Minibinder variants against the phospholipase A2 hemilipin of Hemiscorpius lepturus

Target sequence: SWFIWPDTKWCGPGTDAKNESDLGPLEADKCCRTHDHCDYIGAGETKYGLTNKSFFTKLNCKCEAAFDQCLKESIDRAEGSAKSSMEGLHSFYFNTYSPECYEVKCSR

Starting binder, 91 residues: QKKMGYKEMIKMMKKEMKKLEKALKQMPDNDEDEYYYDEENGLETVVRSNRRKTARAWRLEMRLLRAAAKAGDEEAARMYRTRLMMNLKGN

The predicted pose of the binder on its target:
Amino acid sequence: SWFIWPDTKWCGPGTDAKNESDLGPLEADKCCRTHDHCDYIGAGETKYGLTNKSFFTKLNCKCEAAFDQCLKESIDRAEGSAKSSMEGLHSFYFNTYSPECYEVKCSR
Amino acid sequence: QKKMGYKEMIKMMKKEMKKLEKALKQMPDNDEDEYYYDEENGLETVVRSNRRKTARAWRLEMRLLRAAAKAGDEEAARMYRTRLMMNLKGN
Repeated sequence: SWFIWPDTKWCGPGTDAKNESDLGPLEADKCCRTHDHCDYIGAGETKYGLTNKSFFTKLNCKCEAAFDQCLKESIDRAEGSAKSSMEGLHSFYFNTYSPECYEVKCSR
Repeated sequence: QKKMGYKEMIKMMKKEMKKLEKALKQMPDNDEDEYYYDEENGLETVVRSNRRKTARAWRLEMRLLRAAAKAGDEEAARMYRTRLMMNLKGN
């Protein structure tokens, strides 16, 4: 898809994957697949006493941190154009998109 | 999927940028974390804010896209539009 990161099935809005085992050649796609299954609060939805008034889905902060770490590890293992592509994806997501996230705690 | 023609892309780009500009104007002008309470389930939820960073990044991306389009730099314009579309749809 035009809106899915090149060489991935899971990195972007929605998915191009035919099933859960369908991955593109870029190593980061595993990170995106895991990320796409995270707990989330969609636009206008209410969970945990929070109504998400944003136009954008909010994800759990632990999941965003895990995505950050997964991408960093994938980048460390890669060379050449694959490495550069994943560095671009990481920077775009965390420096440009830079989404809000939520943390849920027991208060008693 | 087929690539969108450049002239068609520029037309769609203008619509997409208007939506993003409206969203940016509606964002609160602060980075304060927000706290929510679910009394029935005994939960506290904190939203970690990045609103000012996000707004700056989106405004920069929009400037770069406009500049590329004005210069007729089709490759750069397609790249920046793709990044903007991910922001609008990559929730």

The site combines a strand edge with an aromatic surface. The binder's second strand pairs with the target backbone from Cys101 to Ser107, while its three helices meet target residues including Trp5, Phe55, Phe56, Phe92 and Tyr97.

All structures and changes in binding described here are computed, not measured. Each trial mutates the parent, meaning the best binder so far, and is compared with it.

1. Problem: What happens with glycine in place of Asn50 and glutamine in place of Asn91? Solution: Predicted affinity falls. In the parent, loop residue Asn50 hydrogen-bonds to target Ser98, and terminal Asn91 only grazes target Thr57 and Tyr97. Glycine removes a polar side chain and may loosen the loop, but the variant's placement is too uncertain to confirm this.

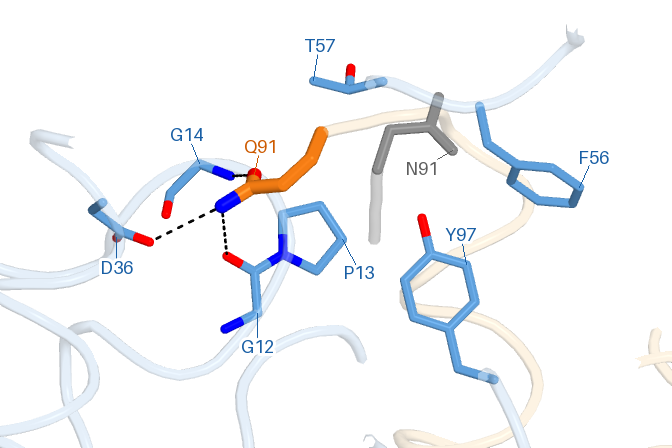
Glutamine (orange) in place of binder Asn91 (gray), with target residues in blue, including Pro13, Thr57 and Tyr97. Dashes in these pictures mark polar contacts in a single prediction; only those that persist from model to model count as bonds in the text.

2. Problem: How does the binder fare with isoleucine in place of Thr82, phenylalanine in place of Met86 and glutamine in place of Asn91? Solution: The result is a predicted loss. Met86, on the binder's third helix, rests against target Trp5 and Phe92. A rigid ring may fit there less well than flexible methionine, though the new contacts cannot be reliably assigned.

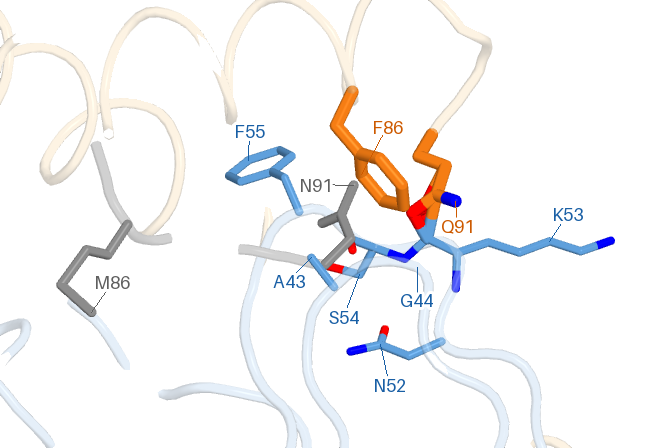
Phenylalanine in place of Met86 and glutamine in place of Asn91, with target Asn52 to Phe55 and the parent overlaid on the new pose.

3. Problem: What follows from aspartate in place of Gly42, leucine in place of Glu44 and glutamine in place of Asn91? Solution: Predicted binding is slightly reduced. Binder Gly42 and Glu44 pair with target Ser107 and Lys105 through backbone atoms, which the new residues also possess. With no dependable model of the new complex, the contacts leave the loss unexplained.

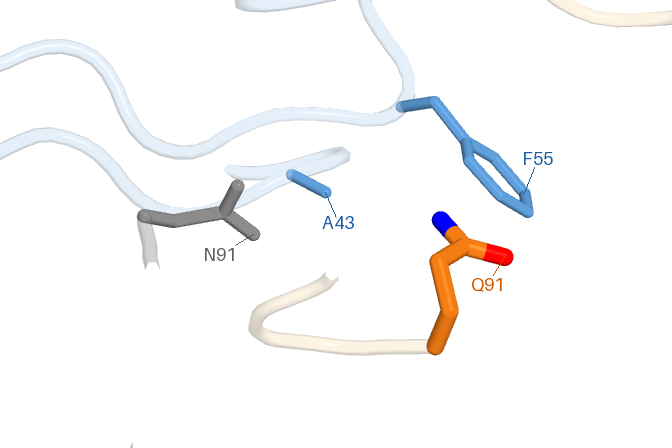
Glutamine in place of Asn91, with target Ala43 and Phe55 and the parent overlaid on the new pose.

4. Problem: What comes of isoleucine in place of Val46, tyrosine in place of Glu61 and glutamine in place of Asn91? Solution: Predicted affinity falls. The parent's Val46 pairs with the backbone of target Glu103, and its Glu61 lies against target Thr96. Tyrosine might crowd that second contact, but how this variant sits is unresolved.

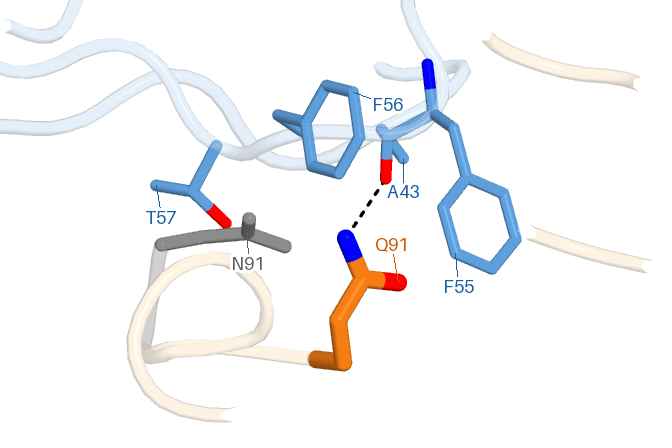
Glutamine in place of Asn91, with target Phe55, Phe56 and Thr57 and the parent superimposed on the new pose.

5. Problem: What is the effect of leucine in place of Tyr37, methionine in place of Val46 and tryptophan in place of Met85? Solution: Predicted binding is reduced. Binder Tyr37 only brushes target Gly49, and Met85 has no consistent partner. Giving up strand-favoring valine opposite target Glu103 could weaken the pairing, although the new arrangement is too doubtful to tell.

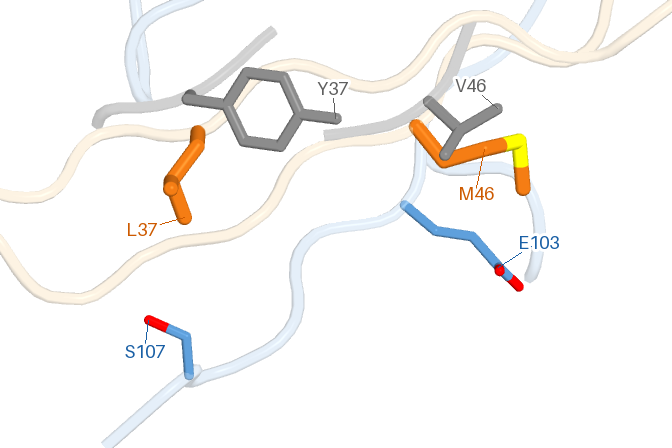
Methionine in place of Val46 and leucine in place of Tyr37, with target Glu103 and Ser107.

6. Problem: What happens with aspartate in place of Gly42, valine in place of Thr45 and isoleucine in place of Val46? Solution: Predicted binding is essentially unchanged, so the parent stays. Binder Asp42 adds a salt bridge to target Arg108, and Ile46 reaches target Lys105. Val45 leans on target Tyr48 but lacks threonine's hydrogen bond to that residue's backbone and its contacts with target Tyr102 and Val104. Gains and losses may cancel.

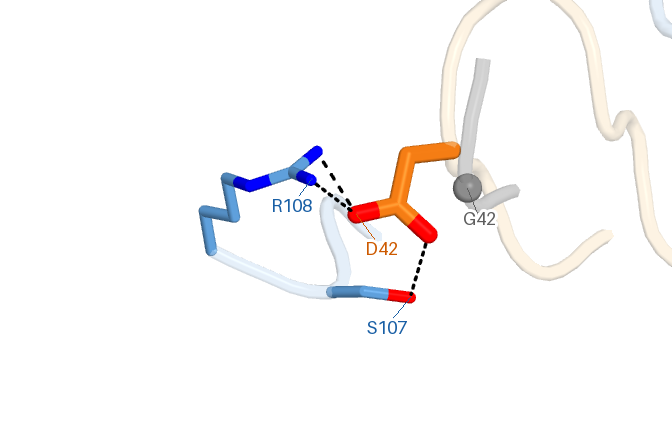
Aspartate in place of Gly42, with target Ser107 and Arg108.

7. Problem: How does the binder respond to tyrosine in place of Asn50, phenylalanine in place of Met85 and glutamate in place of Asn87? Solution: There is a predicted loss. The mutations remove the asparagine that bonds to target Ser98 and put a charge where the binder meets target Tyr97. Either could be costly, but no trustworthy pose is available to check.

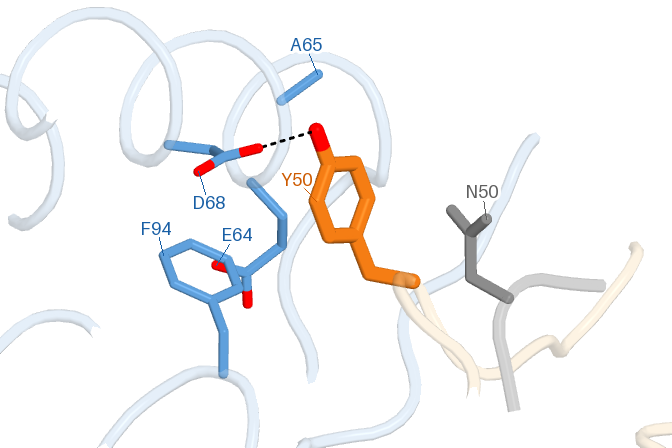
Tyrosine in place of Asn50, with target Glu64, Asp68 and Phe94 and the parent overlaid on the new pose.

8. Problem: What do aspartate in place of Gly42 and valine in place of Thr45 do as a pair? Solution: Predicted affinity holds about level, and neither is carried forward. The salt bridge to target Arg108 forms again, and binder Val45 again trades a hydrogen bond for packing against target Tyr48. Comparison with trial 6 suggests that Ile46 adds little in this setting.

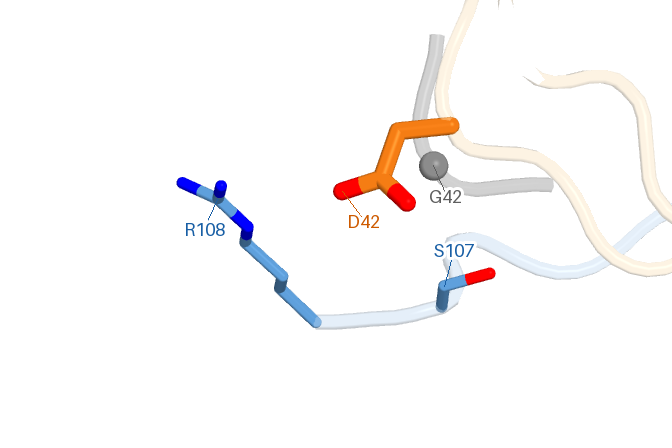
Aspartate in place of Gly42, shown with Ser107 and Arg108 of the target.

9. Problem: What results from leucine in place of Glu16 and alanine in place of Arg81? Solution: Predicted affinity rises, and this variant becomes the parent. Binder Glu16 has no stable contact, and Arg81 only skims target Trp2. Leu16 now meets target Phe55 and Ala81 meets target Phe3, while binder Met4, Met9 and Met12 gather around target Trp2 and Phe3. Exchanging charges for nonpolar groups probably suits these aromatic rings, though neither mutation is tested alone.

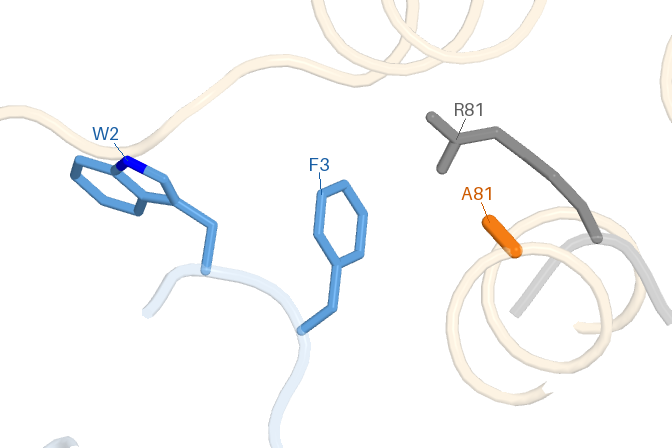
Alanine in place of Arg81, with target Trp2 and Phe3.

10. Problem: What follows from leucine in place of Tyr36 and glutamine in place of Met85? Solution: The predicted loss is large. In this parent, Tyr36 covers target Leu50, and Met85 lies against target Phe3 and Pro13. A smaller side chain at one patch and a polar one at the other may weaken both, but the variant cannot be placed with confidence.

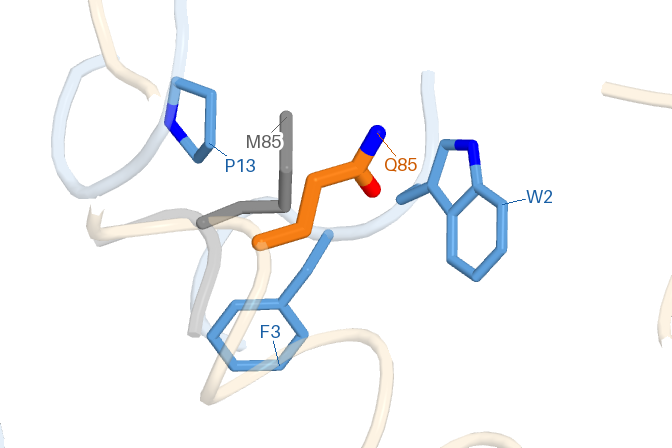
Glutamine in place of Met85, with target Trp2, Phe3 and Pro13.

11. Problem: What happens with isoleucine in place of each of Val46, Asn87 and Leu88? Solution: Predicted binding is improved, and all three enter the parent. Binder Ile87 keeps asparagine's contact with target Tyr97 and adds Phe92, plausibly a better match for two aromatic rings. Ile46 retains its backbone pairing and adds target Lys105, while Ile88 keeps target Phe55 but loses Phe56. The binder's first-helix methionines also lose their contacts, and no single mutation can take credit for the net gain.

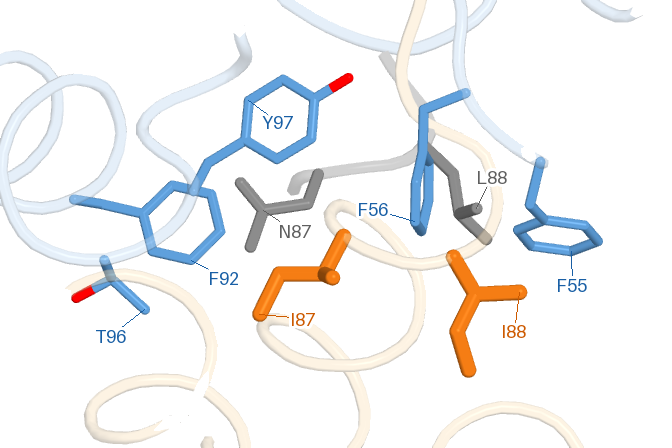
Isoleucine in place of Asn87 and Leu88, with target Phe55, Phe56, Phe92 and Tyr97 and the previous parent overlaid on the new pose.

12. Problem: What comes of valine in place of Thr45, isoleucine in place of Trp58 and leucine in place of Ile88? Solution: A large predicted gain makes this the parent. Restored Leu88 contacts target Phe56 as well as Phe55 and forms a backbone hydrogen bond with target Thr57. Ile58 keeps target Phe56 but gives up tryptophan's contacts with Thr96 and Tyr97. Val45 loses the hydrogen bond to target Tyr48 and nestles against that residue and Tyr102. Removing bulky tryptophan may let the helices settle, but the individual contributions are not separated.

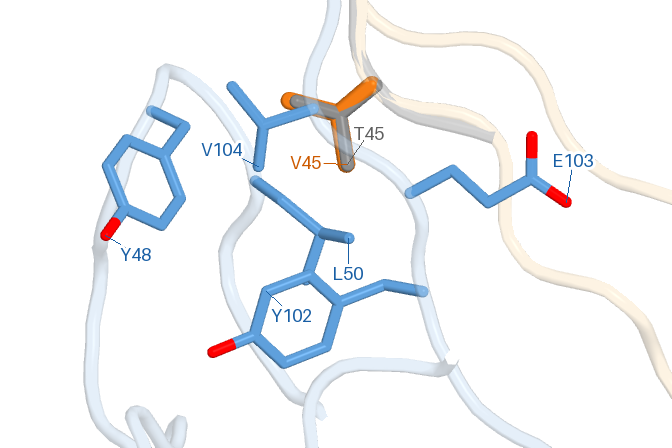
Valine in place of Thr45, with target Tyr48, Leu50 and Tyr102.

13. Problem: What is the effect of tyrosine in place of Met12 and isoleucine in place of Leu88? Solution: Predicted binding is about the same, and the parent stands. Binder Tyr12 keeps target Phe3 but loses Trp2, while binder Met4 picks up both. Ile88 preserves leucine's contacts, including the bond to target Thr57, suggesting that leucine alone does not explain the preceding gain.

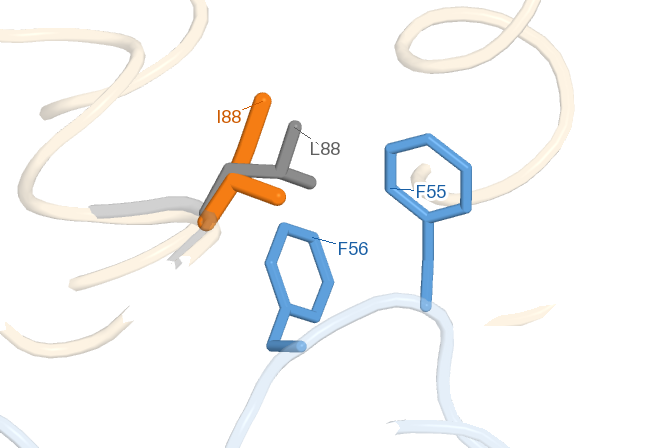
Isoleucine in place of Leu88, with target Phe55 and Phe56.

14. Problem: How does the binder fare with isoleucine in place of Thr82 and glutamine in place of Asn91? Solution: Predicted affinity hardly moves, and neither is kept. Ile82 adds target Trp5 to threonine's contacts with Phe3 and Ile4. The parent's Asn91 hydrogen-bonds to target Trp10, Cys32 and Asp36, whereas the longer glutamine lies against target Gly12 and Pro13 and bonds to the Gly14 backbone. Extra packing may offset the lost polar contacts.

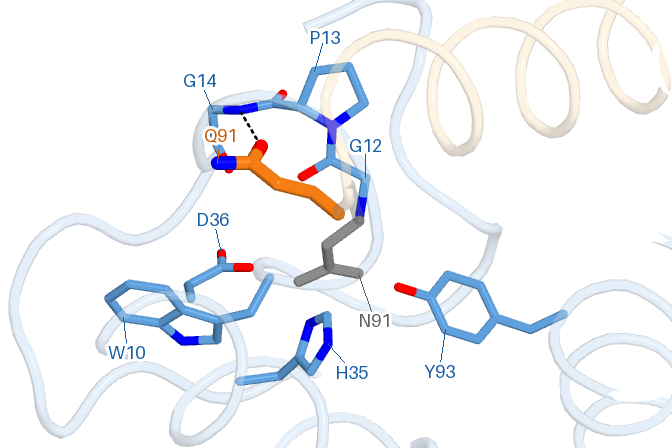
Glutamine in place of Asn91, with target Trp10, Pro13, Gly14 and Asp36.

15. Problem: What results from threonine in place of Gly5, phenylalanine in place of Met12 and serine in place of Ile58? Solution: There is no clear predicted change, so the parent remains. Binder position 5 grazes target Trp2 either way, and Phe12 keeps target Phe3 while losing Trp2. Ser58 scarcely reaches target Phe56, which suggests that isoleucine's packing there is dispensable in this combination.

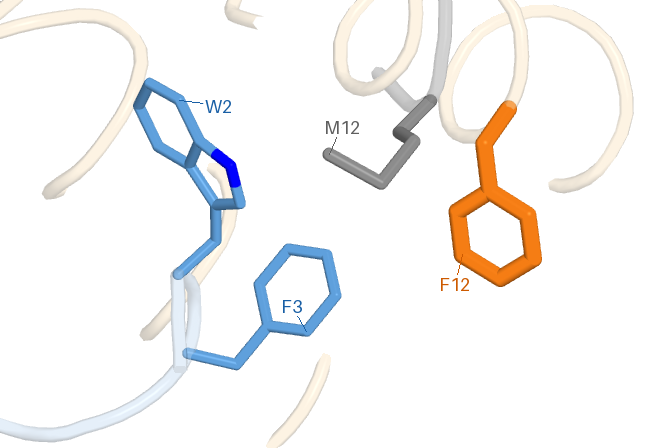
Phenylalanine in place of Met12, with target Trp2 and Phe3.

The best design overall comes from trial 12, with a large predicted gain over the start. It carries Leu16, Val45, Ile46, Ile58, Ala81 and Ile87.

Final sequence: QKKMGYKEMIKMMKKLMKKLEKALKQMPDNDEDEYYYDEENGLEVIVRSNRRKTARAIRLEMRLLRAAAKAGDEEAARMYATRLMMILKGN

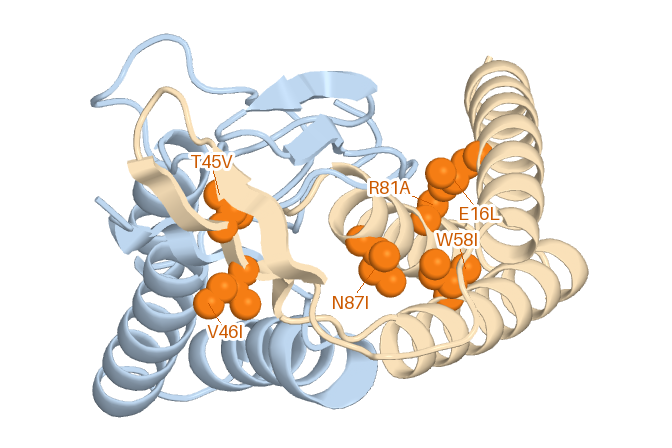
The final complex, with the target pale blue, the binder pale orange and side chains that differ from the start as orange spheres.

What does this target want from a binder? The predictions favor a paired strand combined with nonpolar packing over the target's aromatic rings. Binder positions 42, 44, 46 and 48 supply the backbone pairing, with beta-branched residues at 45 and 46 and Tyr36 alongside. On the third helix, the favored set is small Ala81 and flexible Met85 at target Phe3, Met86 and Ile87 at target Phe92, and leucine or isoleucine at 88 against target Phe55 and Phe56. Nonpolar Leu16 accompanies a predicted gain, although its own contact comes and goes.

The predictions argue for caution in replacing binder Tyr36, Asn50, Met85 or Met86, putting glutamate at 87, or keeping bulky tryptophan at 58. An added salt bridge at the strand's end brings no net predicted benefit. Because every trial combines mutations, these preferences are inferences about groups of changes.